The target is a flavodoxin from Veillonellaceae.

Target sequence: MKTIVVYSSYTGKTKGIAEAVAKGIGENISCVSLDEIPTDIASYDCVFFGCYIESGFIDGRSQEVLKTLTNKKIALFVTMWIGPYSDDIAKRLRRIVEFLPQGCQIVGTYITPVDDAAGDQQEREHRLAADFAANTMHRLLSTT

Starting minibinder sequence: MKELILAQIAEKDGNKVFRIWDDGKVTVTTKTLDGKELSKEEYEMDEEKAFAFFDEQIKEALQ

All structures and outcomes here are computed rather than measured, so real binding may differ.

## Variant 1

What does L6N/N15D do to binding? It enhances predicted binding over the starting design and becomes the running best.

In the binder's first strand, Asn6 keeps the backbone hydrogen bond to target Thr109 but gives up leucine's contact with target Gly108. Position 15, in the second strand, still only grazes target Leu128. Target Arg94 trades a salt bridge with binder Glu47 for contacts with binder Ile5 and the Leu4 backbone. That rearrangement may help, though neither swap can be credited alone.

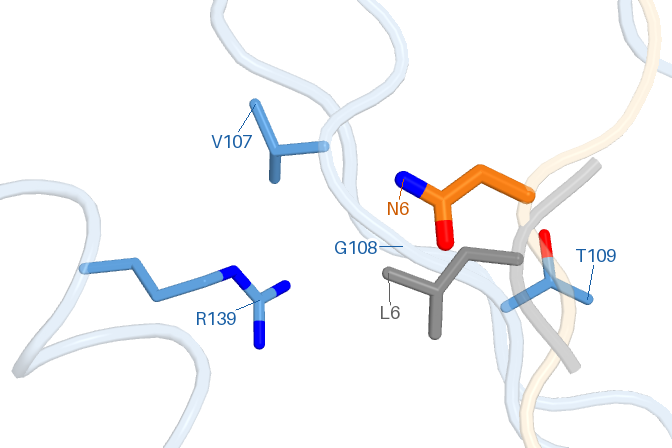
L6N beside target Val107, Gly108, Thr109 and Arg139, with the old side chain gray, the new one orange and the target's residues blue. Each close-up shows one of several predicted models, with close polar atoms joined by dashes; only those that persist from model to model count as bonds in the text.

## Variant 2

Is it true that E11S/K49E would impair recognition of the target? No, predicted recognition stays about steady, and the running best is unchanged.

Binder loop residue Glu11 only brushes target Arg124, whereas Ser11 makes a backbone hydrogen bond to it. Position 49, in the binder's helix, has no lasting target contact either way. Binder Ile58 loses contact with target Ile89, perhaps offsetting the new bond.

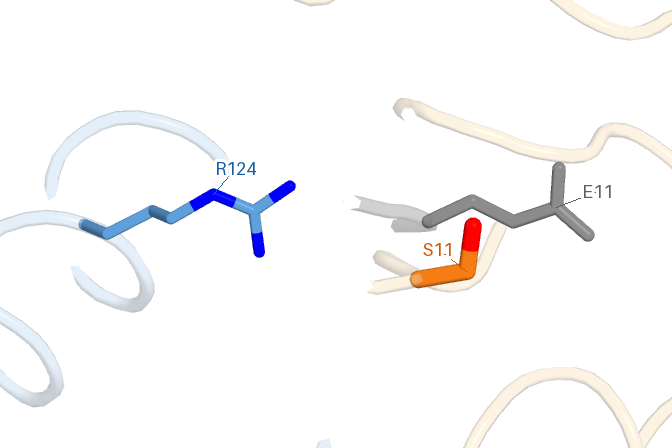
E11S beside target Arg124.

## Variant 3

In which direction does E37I/F54L shift affinity? Sharply downward in the prediction, so both swaps are dropped.

The binder can no longer be placed reliably on the target. Beforehand, its loop residue Glu37 makes no stable contact, while its helix residue Phe54 rests against target Ile89, Ala90 and Leu93. The likelier cause is that the smaller leucine covers this hydrophobic patch poorly.

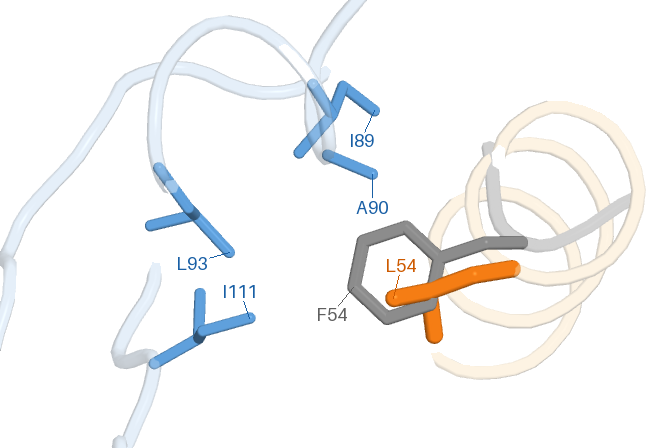
F54L beside target Ile89, Ala90, Leu93 and Ile111.

## Variant 4

How does A7N/I58W affect binding? It severely impairs predicted binding, and the running best stands.

Binder Ala7, in the first strand, lightly contacts target Thr109 and Ile111, and Ile58 in the binder's helix leans on target Ile89. The variant has no dependable modelled complex. A polar amide may be unwelcome at the first site, or a bulky indole may crowd the second.

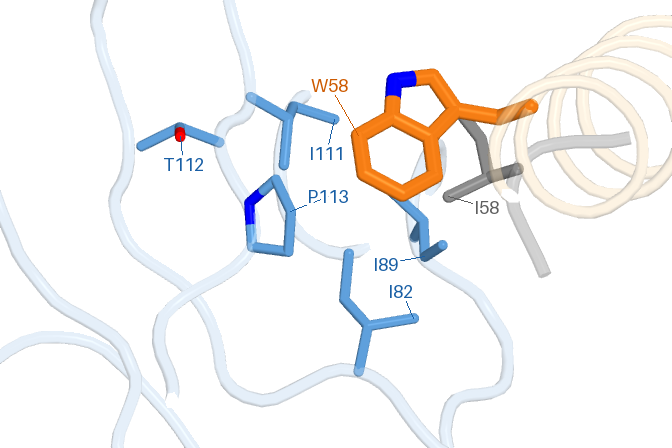
I58W beside target Ile82, Ile89, Ile111, Thr112 and Pro113.

## Variant 5

Would Q8L/D15S impair recognition of the target? No, recognition is predicted to improve, and both swaps join the running best.

In the binder's first strand, Leu8 retains glutamine's backbone pairing with target Thr109 and Ile111, while its packing moves from target Phe132 to Tyr110. Binder Ser15 sits against target Leu128, which aspartate only skims. Leucine suits an aromatic surface, and a small neutral residue may suit target Leu128 better than a charge does. Either could contribute.

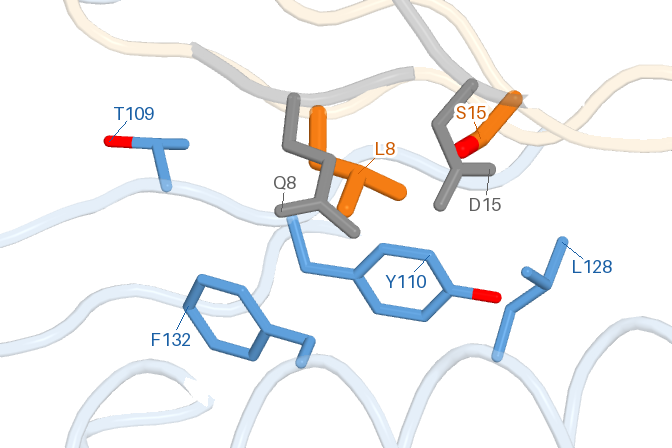
Q8L/D15S beside target Thr109, Tyr110, Leu128 and Phe132.

## Variant 6

Which way does E3D/K12E move affinity? Downward; predicted affinity drops, and neither swap is kept.

Both positions lie in binder loops. Residue 3 stays in marginal contact with target Arg94. Binder Lys12 has a backbone hydrogen bond to target Arg124, which Glu12 hardly reaches. Although glutamate might be expected to attract arginine, the bond probably depends more on loop shape than on charge.

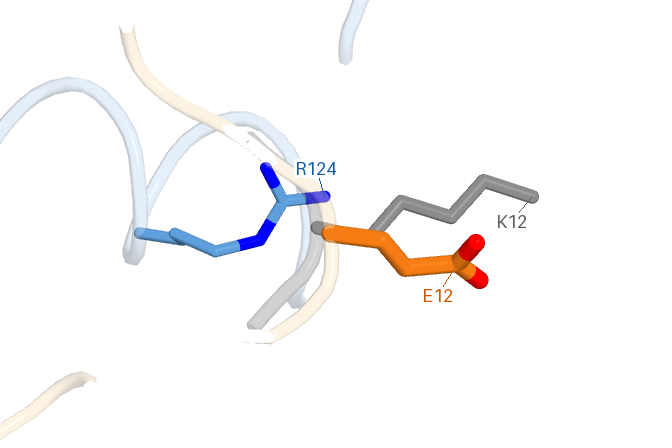
K12E beside target Arg124.

## Variant 7

What does K12E/S15N do to binding? It greatly weakens modelled binding, so the variant is set aside.

The binder's loop loses the bond from Lys12 to target Arg124, and its second strand loses the contact between Ser15 and target Leu128. Neither replacement engages the target consistently, and binder Leu4 and Ile5 also lose interactions with target Arg94. K12E has now appeared in two setbacks, which casts suspicion on it without isolating it.

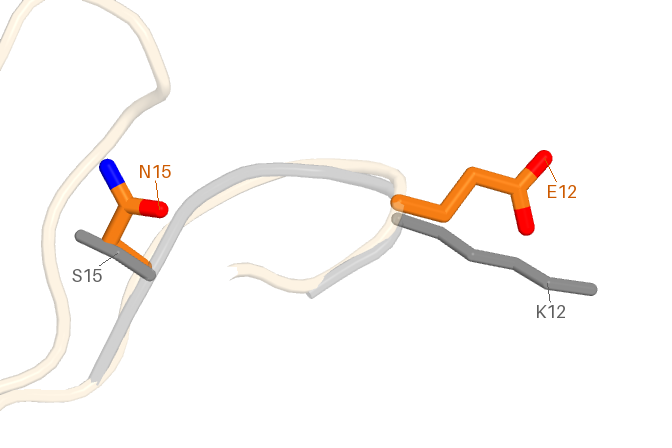
K12E/S15N, with the old binder superimposed on the new pose.

## Variant 8

Is it true that G14Y/F54Y would impair recognition? Yes, predicted recognition suffers badly, and the running best remains.

No trustworthy docked arrangement emerges. Tyrosine at binder position 54 adds a hydroxyl where phenylalanine meets the nonpolar target residues Ile89, Ala90 and Leu93, and burying it could be costly. Binder Gly14, at the fringe of target Leu128, may also give its loop a shape that tyrosine cannot easily adopt.

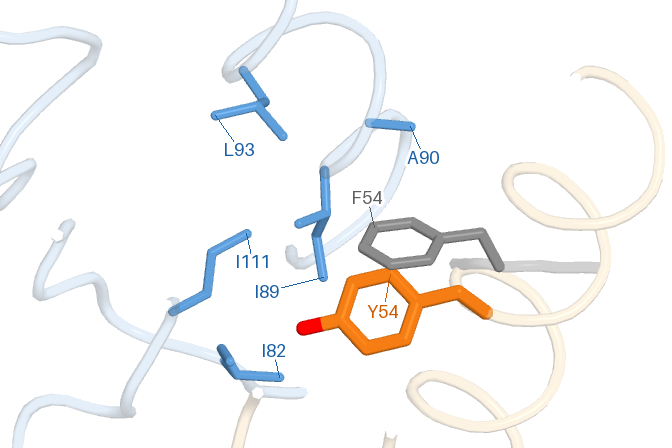
F54Y beside target Ile82, Ile89, Ala90, Leu93 and Ile111.

## Variant 9

In which direction does A7Y shift affinity? Downward; computed affinity falls steeply, and alanine stays.

Where binder Ala7 only brushes target Thr109 and Ile111, tyrosine lies against both and Tyr110, and hydrogen bonds to the target's Ile111 backbone. These added contacts do not explain the drop. Binder Leu4 loses its hold on target Arg94, so the large ring may displace the start of the first strand.

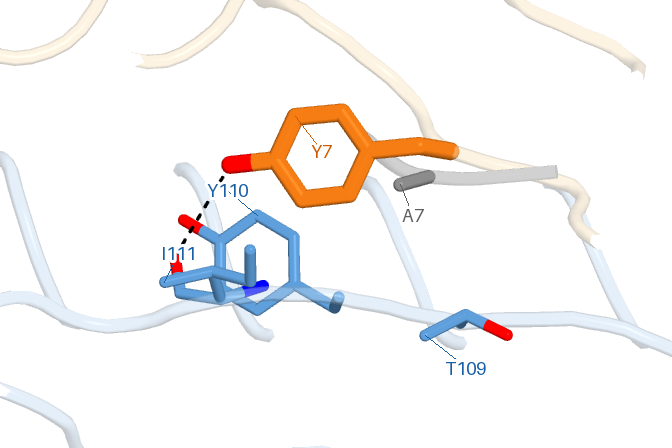
A7Y beside target Thr109, Tyr110 and Ile111.

## Variant 10

How does L4Y/I5Y affect binding? It strongly impairs predicted binding and is not carried forward.

In the binder's first strand, Leu4 meets target Arg94 through packing and a backbone hydrogen bond, and Ile5 nestles against target Ala90, Leu93 and Arg94. Tyr4 has no persistent contact, and Tyr5 merely skims target Leu93 and Thr109. One or both rings seem to fit this surface less well than the aliphatic side chains do.

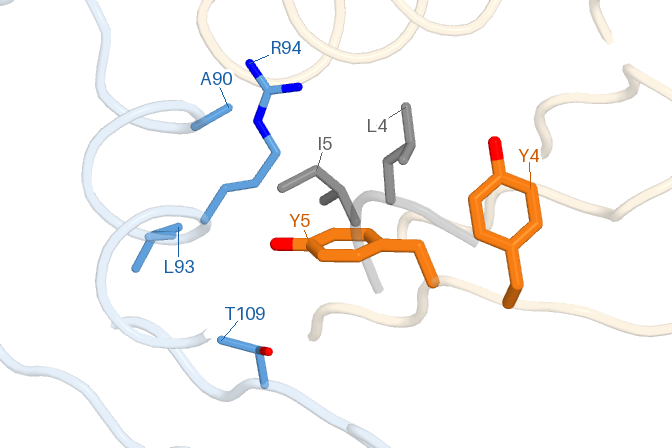
L4Y/I5Y beside target Ala90, Leu93, Arg94 and Thr109.

## Variant 11

Would N6L/I58F impair recognition of the target? Yes, the predicted loss is large, and both swaps are discarded.

In the running best, binder strand residue Asn6 pairs with the backbone of target Thr109, and helix residue Ile58 contacts target Ile82, Ile89 and Ile111. The variant's placement is too uncertain to assign contacts. Since the starting design docks with Leu6, suspicion falls on Phe58, which may crowd the site as tryptophan might.

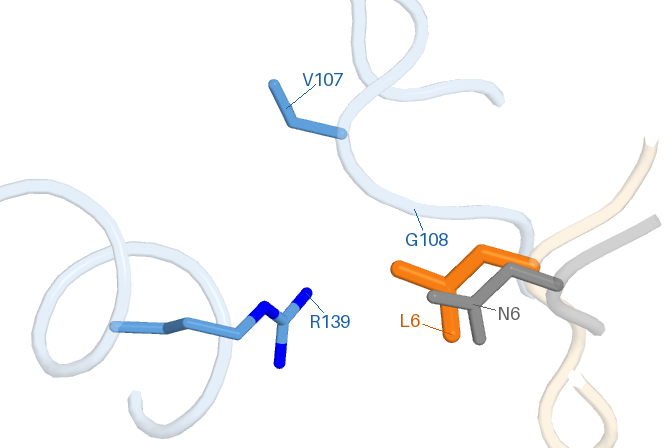
N6L beside target Val107, Gly108 and Arg139.

## Variant 12

Which way does L33W/K59S move affinity? Far downward in the prediction, leaving the running best in place.

Binder loop residue Leu33 lies against target Arg124 and Leu128. Lys59, in the binder's helix, reaches along target Ile82, Pro84 and Ser86, hydrogen bonding to the backbones of the last two. With the swaps, no binding position is convincing. Serine is probably too short to replace lysine, although tryptophan's bulk could also matter.

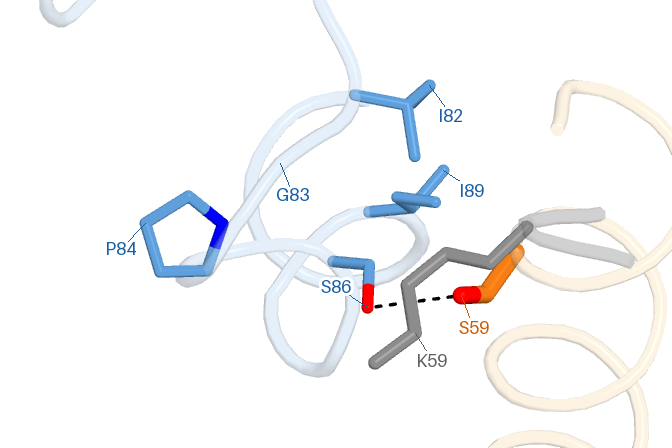
K59S beside target Ile82, Gly83, Pro84, Ser86 and Ile89.

## Variant 13

What does E11W/S15L do to binding? It weakens predicted binding, so neither swap is retained.

Trp11 in the binder's loop loses glutamate's faint contact with target Arg124. In the binder's second strand, Leu15 makes less contact with target Leu128 than serine does, despite being more hydrophobic. This corner may favor a small residue at position 15, though the two effects cannot be separated.

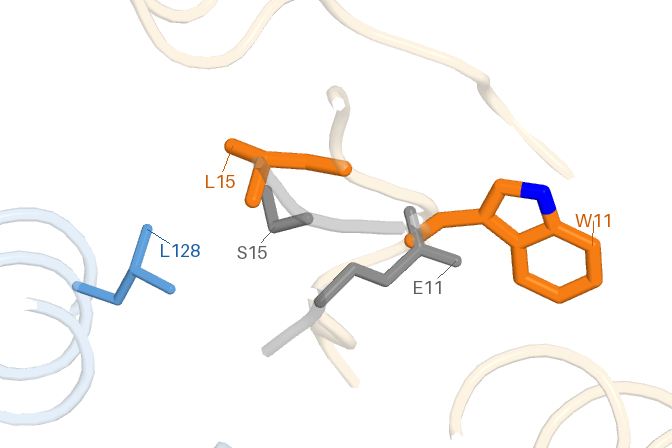
E11W/S15L beside target Leu128.

## Variant 14

Is it true that L33K would impair recognition? No, modelled recognition is about the same, and the running best keeps leucine.

Lysine in this binder loop gives up leucine's contacts with target Arg124 and Leu128, while binder Leu62 gains one with target Ile82. The packing of Leu33 thus seems dispensable, and its loss alone is unlikely to explain the L33W/K59S result.

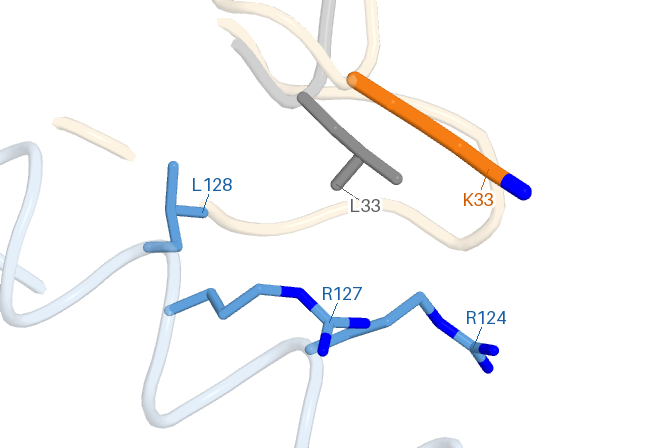
L33K beside target Arg124, Arg127 and Leu128.

## Variant 15

In which direction does A10P shift affinity? Upward; predicted affinity rises greatly, giving a new running best.

Like alanine, Pro10 in the binder's first strand rests against target Tyr110. Elsewhere, binder Lys31 gains a salt bridge with target Asp131, and binder Asp55 gains contact with target Asp88. Proline restricts the backbone and sits well against aromatic rings, so it may hold the strand in a shape that fits the target.

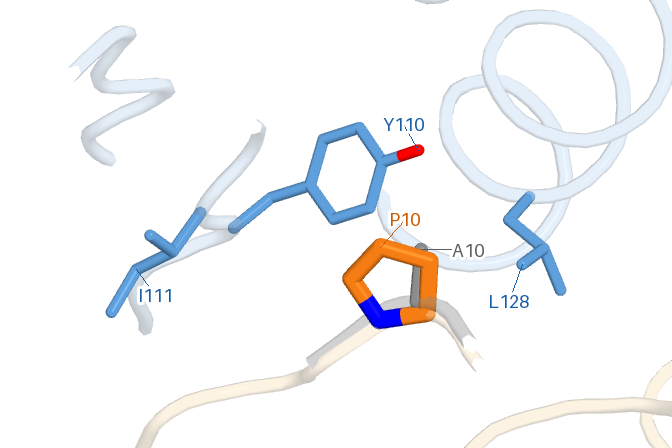
A10P beside target Tyr110, Ile111 and Leu128.

## Variant 16

How does E56K/I58A affect binding? It enhances predicted binding, and both swaps are kept.

In the binder's helix, position 56 has no sustained target contact before or after. Ala58 only grazes target Ile89, whereas isoleucine contacts target Ile82, Ile89 and Ile111. Binder Leu4 and Ile5 lose some contacts too. However, binder Lys59 gains a salt bridge with target Asp88 and packing against Ile89, and binder Leu62 reaches target Ile111. A smaller residue may let the helix settle differently, though the charge reversal could contribute.

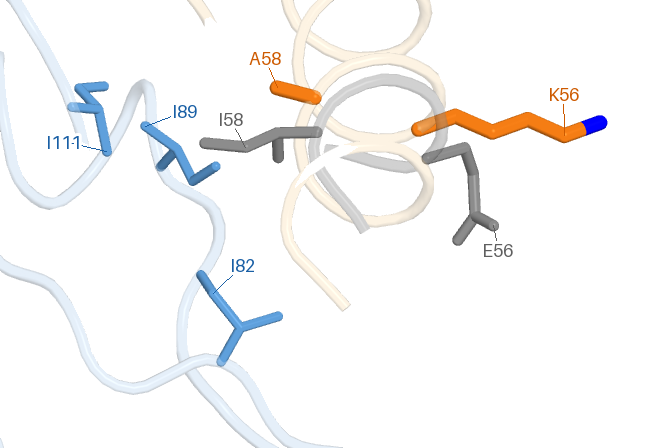
E56K/I58A beside target Ile82, Ile89 and Ile111.

## The overall best

Variant 16 is the overall best and is predicted to bind far better than the starting design. Relative to that start, it carries L6N/Q8L/A10P/N15S/E56K/I58A.

Final sequence: MKELINALIPEKDGSKVFRIWDDGKVTVTTKTLDGKELSKEEYEMDEEKAFAFFDKQAKEALQ

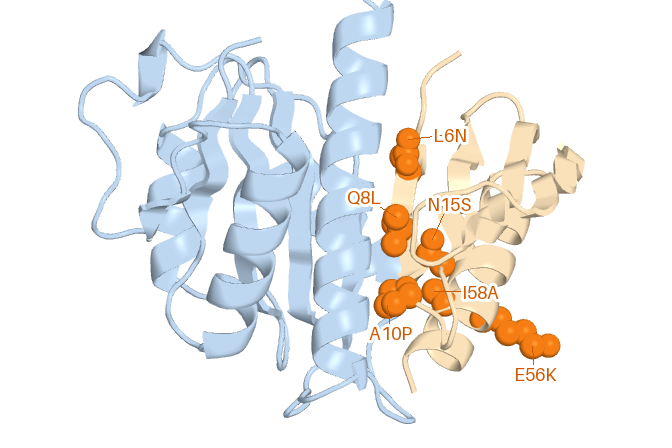
The whole final complex, with the target pale blue, the binder pale orange and side chains that differ from the start as orange spheres.

## What this target wants

The predictions favor a binder strand whose backbone, at positions 6 and 8, pairs with target Thr109 and Ile111. Along it, they favor aliphatic Ile5 against target Leu93, a small Ala7, and Leu8 and Pro10 against target Tyr110. Only the proline's benefit is shown by a single swap.

In the binder's helix, the favored pattern is Phe54 over target Ile89 and Ala90, with Asp55 hydrogen bonding to their backbones. A small Ala58 accompanies a long, positive Lys59 that reaches target Ser86 and Asp88, and nonpolar binder residues Phe51 and Leu62 extend this face. Elsewhere, the best model has binder Lys12 bonding through the backbone to target Arg124, a small Ser15 against target Leu128, and Lys31 paired with target Asp131.

The predictions disfavor tyrosine at binder position 7, despite its extra contacts. Less certainly, because these swaps come in pairs, they argue against aromatic rings at binder positions 4, 5 and 58, leucine or tyrosine at 54, glutamate at 12, larger residues at 15, and shortening Lys59.